# Reshaping a nanobody against a spore coat protein U/FanG domain

The target is a spore coat protein U/FanG domain-containing protein from unclassified Betaproteobacteria.

Target sequence: MIRYFTKAAFFVASTFASAAFSASCTVSAPTLNFGSYDPLSFTANDSSTNIVVTCSRTVTTGTENVSYSLSLSAGTGTFSARTMLRGATPLIYNLYTTALRDAASVWGDGTGGSITLSASLRPLNASFSTRTANHALYGRIAPRQDVPVGAYAASVVLTINY

Starting nanobody, numbered sequentially along the chain: QVQLQESGGGLVQAGGSLRLSCAASGSNFSDYVMGWYRQAPGKQRELVAVIAGEVTNYADSVKGRFTISRDNAKNTVYLQMDSLRPEDTAVYYCNARTLRGGYKSYWGQGTQVTVSS

Folding the sequences together gives this model.
């Protein structure tokens, strides 16, 4: 279960050449399902989902350029070892910006060895007052964890900064 | 790799308290999911408490009586055990888990806790 934070970037400029420009961005709230976990498998349990970023201009004149970063909280673990929980029992997993799911691509907040994901949208203008972007979120549950049967769940905070 | 050494076990009367310590050698201690497990004679090892980052979780049988904490500067995790019962008698094991360099799980040698009625 992933929770969301959205911040709108606002500006105000008191210049003769420009008006206040602001865009409003939202992110979709994906669920990442890993399905069944076999503690006897030597193969990691991999899954992925898609995050959709949608930004809309809030003024009707000019062109707006939007760049943003996406960060994920550690949730109930660390960026080196996120946990899903069933009661007190942890199941170790992590979240990644790439399908390689390597240590260099741990998706977090830029601390603890993690990285954020940065992107730019194509300009917002009269013809395209709304733009979207898709960002794959890759997950991996580590193999060979001796854990009881049951449902394991995690919640992380997704933040967009623009 | 990491080596774990528990200490602080012993004999205590029911209702008493003990504090267990687990010293970890090696780097990156703050990245580990640390836990305490226990094994009573004839029983399987069971989870007592876990700490991951700043988040703590406890087995139902010890909630409100036991407190797990960590000191990253000292590479040490603690288990404060209050209101001890004879049913808490067991060998207590420290565990460290990480994904750094792939999944790894390390265990200490254990420390005996005996609670007399």
């Amino acid at each position: 279960m992933i929770r969301y934070f959205t911040k709108a970037a606002f500006f105000v400029a008191s210049t003769f050449a420009s008006a206040a420009f602001s865009a409003s961005c939202t992110v979709s709230a994906p669920t990442l399902n890993f399905g069944s976990y076999d503690p006897l498998s030597f193969t990691a349990n991999d899954s992925s989902t898609n995050i959709v970023v949608t930004c809309s201009r809030t003024v009707t004149t000019g062109t707006e350029n939007v760049s943003y970063s996406l960060s994920l909280s550690a949730g109930t673990g660390t960026f080196s070892a996120r946990t899903m929980l069933r009661g007190a029992t942890p199941l170790i997993y992590n979240l990644y910006t790439t399908a390689l799911r390597d240590a260099a691509s741990v998706w977090g907040d830029g601390t603890g060895g993690s990285i954020t994901l940065s992107a730019s949208l194509r300009p917002l203008n009269a013809s395209f007052s709304t733009r979207t972007a898709n960002h794959a979120l890759y997950g991996r549950i580590a193999p060979r964890q001796d854990v009881p049967v049951g449902a394991y769940a995690a919640s992380v905070v997704l933040t967009i900064n623009y | 790799q990491v080596q774990l050494q528990e200490s602080g076990g012993g004999l205590v009367q029911a209702g008493g308290s003990l504090r267990l310590s687990c010293a970890a050698s090696g780097s990156n201690f703050s990245d580990y999911v640390m836990g305490w497990y226990r094994q009573a004679p004839g029983k399987q090892r069971e989870l007592v408490a876990v700490i991951a980052g700043e988040v703590t979780n406890y087995a139902d049988s010890v909630k409100g009586r036991f407190t797990i904490s960590r000191d990253n500067a000292k590479n040490t995790v603690y288990l404060q055990m209050d209101s001890l019962r004879p049913e808490d008698t067991a060998v207590y094991y420290c565990n460290a888990r990480t994904l750094r360099g792939g999944y790894k799980s390390y265990w200490g040698q254990g420390t005996q806790v005996t609670v007399s009625s």

All structures and outcomes here are computed from predicted models of the interface, and none is measured.

## Around CDR3

The first variant is L99I, in the binder's CDR3, where Leu99 lies against the target's Ala81, Ile92, Tyr93 and Asn94. The modelled interaction is about as strong as before, so the starting design remains the reference, the best design so far. Isoleucine trades the target's Tyr93 for Ser80, and the binder's Asp31 and Tyr103 give up some contact. Rearranging the same hydrophobic bulk seems to offer little.

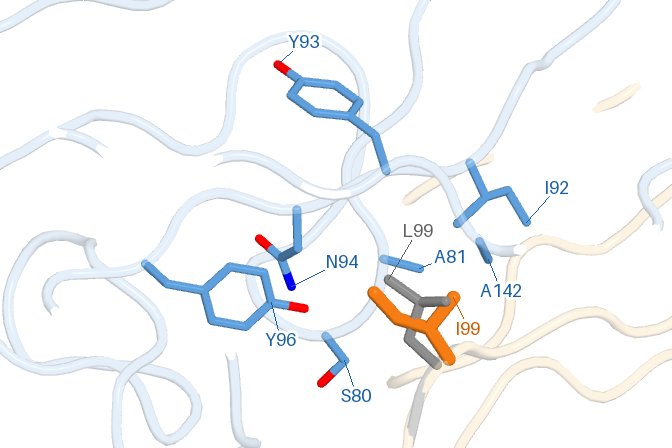
L99I beside the target's Ser80, Ile92, Tyr93 and Asn94, with the old side chain in gray, the new one in orange and target residues in blue. Here and below, any dashes link polar atoms that lie close in one sampled model; only those that persist from model to model count as bonds in the text.

G53L/R97W pairs a CDR2 glycine that grazes the target's Thr78 with a CDR3 arginine resting on its Ile92. This variant comes out behind in the prediction and is dropped. It has no reliable pose from which to read contacts. Both substitutions add bulk, and either might disturb the fit.

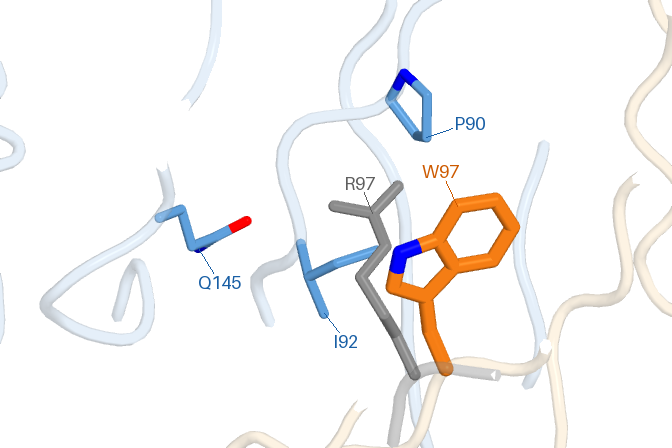
R97W near the target's Pro90, Ile92 and Gln145.

L99F returns to the binder's Leu99 and its contacts with the target's Ala81 and Ile92 to Asn94. The modelled interaction gets stronger, and this variant becomes the reference. Phe99 keeps the target's Ile92 and Tyr93 and reaches Arg140 and Ala142, while its backbone hydrogen-bonds to Ser80 and Asn94. The binder's Thr98 and Arg100 also gain hydrogen bonds, although CDR2 loses some packing. The broad ring probably fills this site better and settles the loop around it.

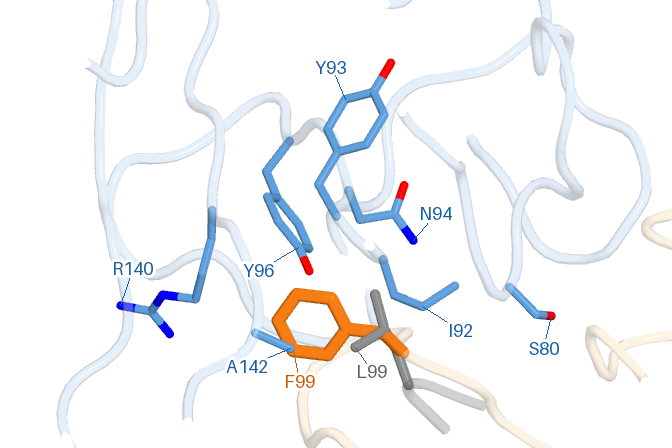
L99F among the target's Ser80, Ile92, Tyr93, Asn94, Arg140 and Ala142.

Further along CDR3, Y103H replaces a tyrosine spanning the target's Ile92, Ala142 and Gln145. The variant comes out far behind in the prediction and is discarded. Of those partners, histidine keeps only Ala142, suggesting that a smaller, more polar ring cannot cover this largely hydrophobic patch.

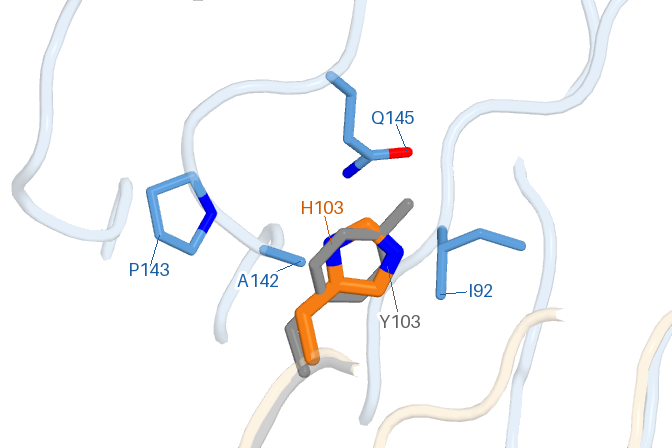
Y103H with the target's Ile92, Ala142, Pro143 and Gln145.

G101S adds a side chain where the binder's Gly101 only skims the target's Tyr96, Arg101, Asp102 and Ala103. The prediction is essentially level, and the reference stands. Serine meets the target's Asp102 and Ala103, and the binder's Arg100 picks up the target's Gly113, but these additions apparently count for little.

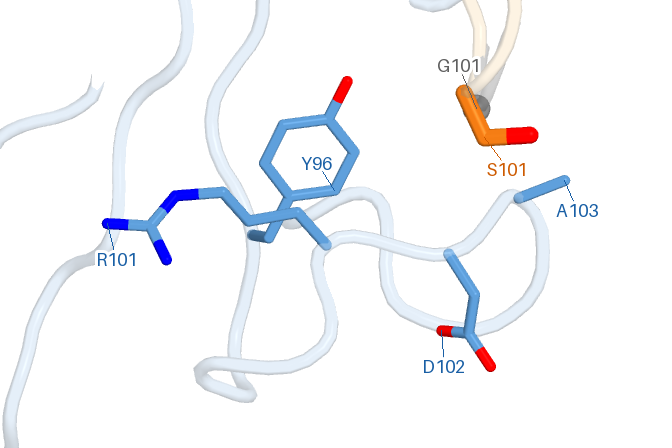
G101S facing the target's Tyr96, Arg101, Asp102 and Ala103.

F99S removes the binder's ring from among the target's Ile92, Tyr93, Arg140 and Ala142. The modelled interaction gets much weaker, so Phe99 stays. Serine hydrogen-bonds to the target's Ser80 backbone but loses the ring's packing and the bond to Asn94, and the binder's Arg100 lets go of the target's Tyr96 and Ala103. A small polar group seems unable to replace the buried hydrophobic surface.

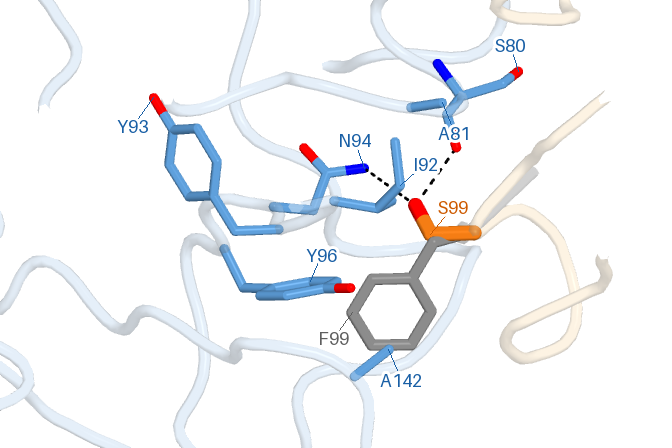
F99S with the target's Ser80, Ile92, Tyr93, Asn94 and Ala142.

## The end of CDR2, CDR1 and the middle of CDR3

At the end of the binder's CDR2, A59G trims an alanine that hardly meets the target's Ala88. Predicted strength is about unchanged, and the substitution is not kept. Glycine makes the same glancing contact, so the methyl group probably contributes little.

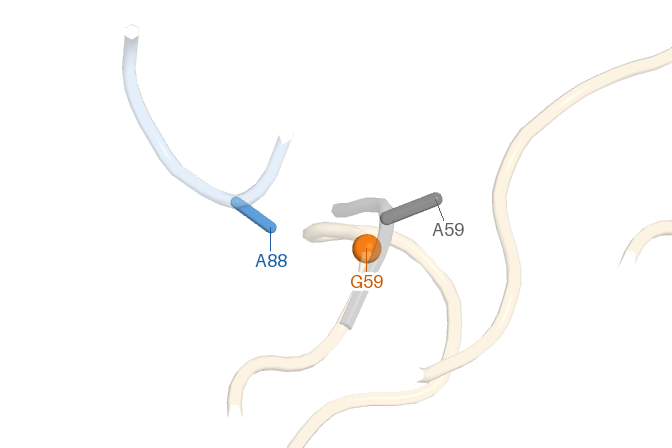
A59G near the target's Ala88.

F99R puts a charged side chain in place of the ring lying on the target's Ile92, Tyr93, Arg140 and Ala142. In the prediction it falls far behind the reference and is set aside. No dependable pose emerges. Burying a positive charge beside the target's Ile92 and Arg140 would plausibly be costly, though no contacts confirm this.

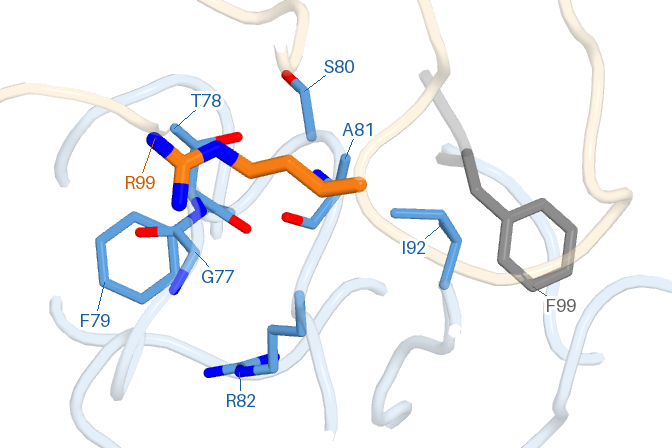
F99R laid onto the reference's pose, with the target's Gly77 to Arg82 and Ile92.

D31A/R100Y alters two binder residues whose side chains hydrogen-bond to the target's Ser80. Asp31, in CDR1, also bonds through its backbone to the target's Thr78, while Arg100 touches Ala103 and bonds to Tyr96 and Gly112. The modelled interaction gets weaker, and neither substitution is carried forward. Tyr100 spreads over the target's Phe79, Val106 and Gly113, and Ala31 makes backbone bonds, but neither side chain now bonds to Ser80. That loss may outweigh the added packing, though the two substitutions cannot be judged separately.

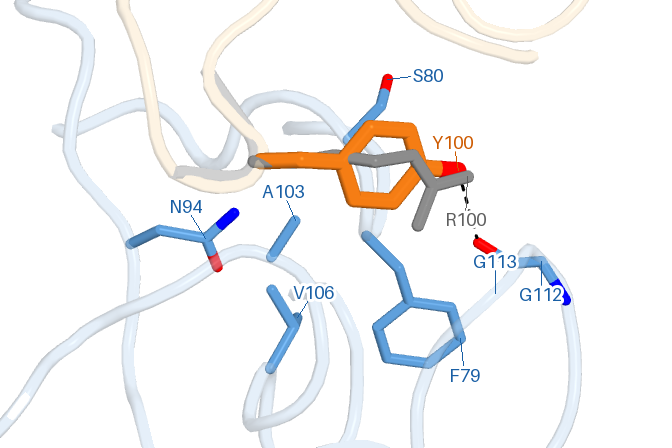
R100Y among the target's Phe79, Ser80, Ala103, Val106, Gly112 and Gly113.

Y58R/G101H changes the binder's Tyr58, which brushes the target's Ala88, and its Gly101, loosely adjacent to the target's Tyr96 and Arg101 to Ala103. The pair comes out neither ahead nor behind in the prediction, leaving the reference in place. Arg58 remains peripheral and His101 leans on the target's Ala103, perhaps offsetting hydrogen bonds lost at binder positions 98 to 100.

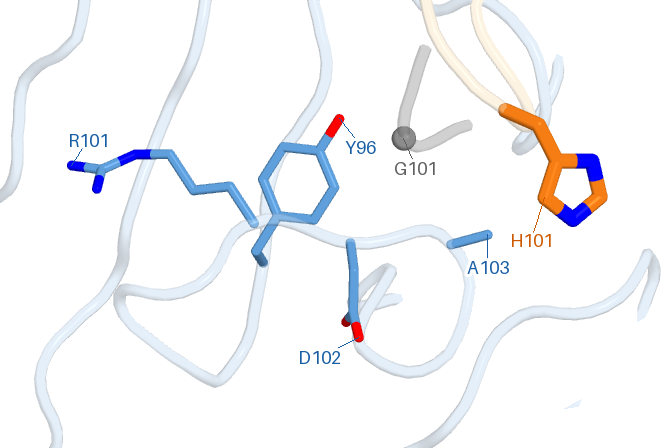
G101H beside the target's Tyr96, Arg101, Asp102 and Ala103.

## The CDR2 turn and the flanks of CDR3

V55T/R97K combines substitutions at the binder's Val55, now only just in reach of the target's Thr76, and Arg97, which sits on the target's Ile92. The variant comes out ahead in the prediction and is the new reference. Thr55 settles against the target's Thr76, Lys97 keeps Ile92, and the binder's Ala52 regains the target's Gly77. A closer seating of CDR2 may be the reason, but neither substitution can take the credit alone.

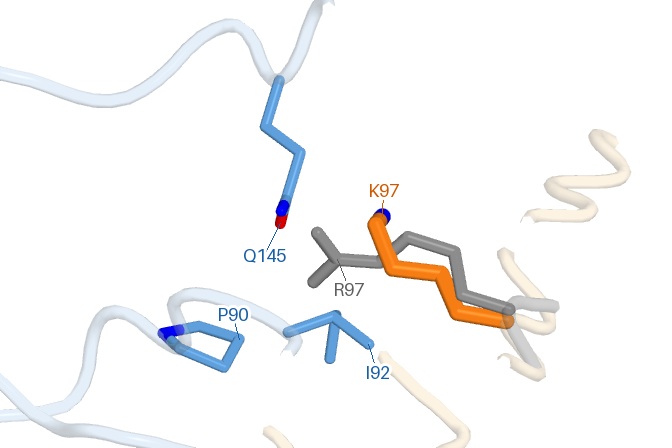
R97K with the target's Pro90, Ile92 and Gln145.

A52Q lengthens the CDR2 alanine that nestles against the target's Gly77. The modelled interaction weakens sharply, and alanine is retained. Glutamine reaches the target's Thr76 and hydrogen-bonds to Thr83, yet the binder's Asp31, Val33 and Thr55 each lose contact with a partner. The longer side chain probably props apart surfaces that otherwise lie close.

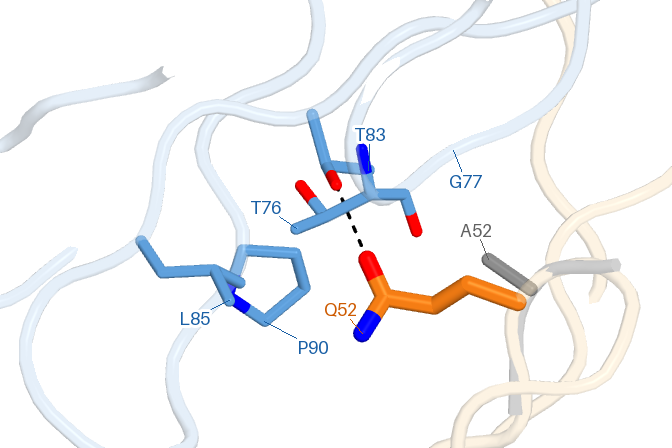
A52Q near the target's Thr76, Gly77 and Thr83.

In CDR3, T98I replaces a threonine that hydrogen-bonds to the target's Ser80 backbone. Here the modelled interaction gets stronger, and the variant takes over as the reference. Isoleucine packs against that serine instead. The binder's Arg100 gives up its backbone bond to the target's Ser80 but gains a bond to Ala103 and contact with Val106. Isoleucine keeps threonine's branched shape, and its extra nonpolar surface may help the loop seat better.

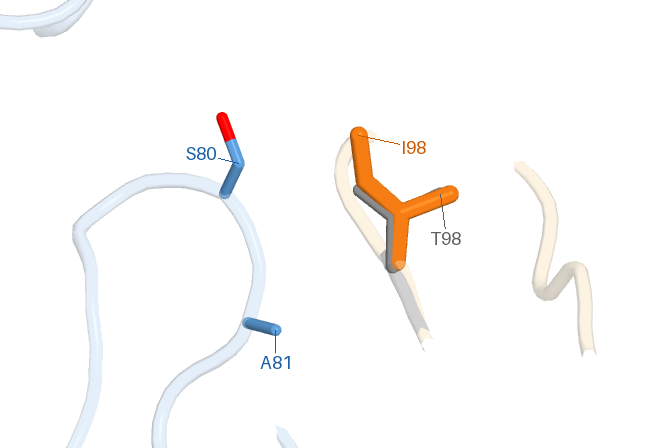
T98I beside the target's Ser80 and Ala81.

F99Y/K104S adds a hydroxyl to the binder's ring among the target's Ile92, Tyr93, Asn94, Arg140 and Ala142, and shortens a CDR3 lysine with no lasting target contact. The prediction puts it far behind, so the reference holds. Tyr99 keeps most of the ring's contacts, Ser104 makes no steady ones, and the binder's Arg100 loses the target's Val106. Such small shifts do not explain the drop. An awkwardly buried hydroxyl is one possibility, and an effect of Ser104 on the loop is another.

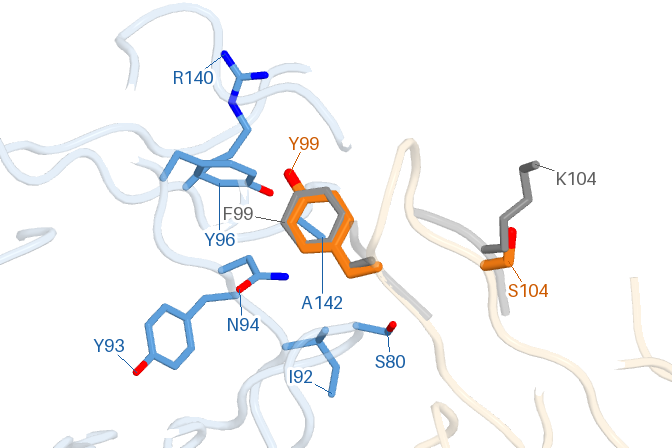
F99Y/K104S, with the target's Ser80, Ile92, Tyr93, Asn94, Arg140 and Ala142.

E54G removes a CDR2 side chain that has no consistent partner on the target. The modelled interaction barely moves, and the reference is unchanged. Glycine finds no partner either, so the glutamate appears dispensable for binding in the model.

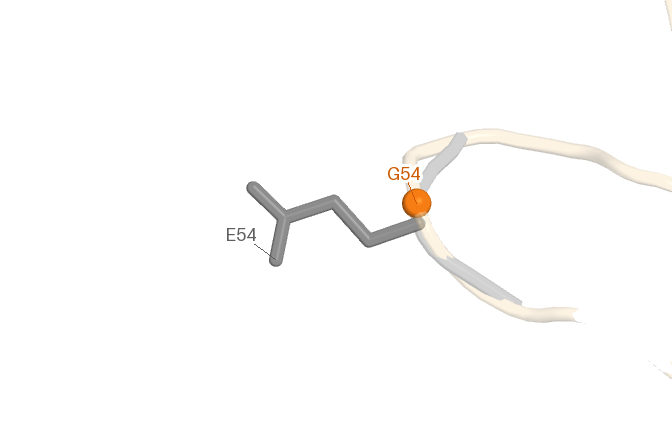
E54G, with no target residue close enough to be drawn.

## What the target wants

The best design carries V55T/R97K/T98I/L99F. It comes out far ahead of the starting nanobody in the prediction, and its interface is modelled with confidence.

Final sequence: QVQLQESGGGLVQAGGSLRLSCAASGSNFSDYVMGWYRQAPGKQRELVAVIAGETTNYADSVKGRFTISRDNAKNTVYLQMDSLRPEDTAVYYCNAKIFRGGYKSYWGQGTQVTVSS

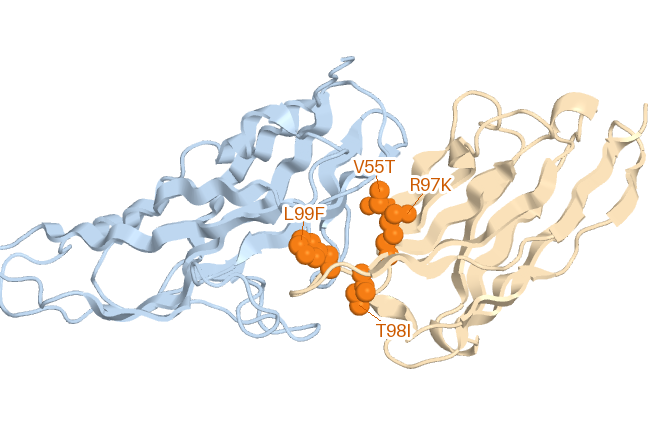
The whole final complex, with the target in pale blue, the binder in pale orange and side chains that differ from the start as orange spheres.

The predictions favor an interface carried by CDR3. Binder position 99 does best with phenylalanine, packed between the target's Ile92 to Asn94 and its Arg140 and Ala142. Position 103 prefers tyrosine to histidine across the target's Ile92, Ala142 and Gln145, and position 98 prefers hydrophobic isoleucine to threonine against the target's Ser80. The binder's Arg100 and Asp31, which hold the target's loops, are best left alone, though they were only changed together.

In CDR2, the models favor a small residue at position 52, against the target's Gly77, and they favor Thr55 as a pair with CDR3's Lys97. Binder positions 54, 58, 59 and 101 tolerate the substitutions tried but gain nothing from them.

The predictions argue against a small polar or positively charged residue at binder position 99, a long side chain at 52, added bulk at 53 and 97 together, and the combination of Tyr99 with Ser104. A new hydrogen bond is no guarantee of a stronger modelled interaction when it costs close packing.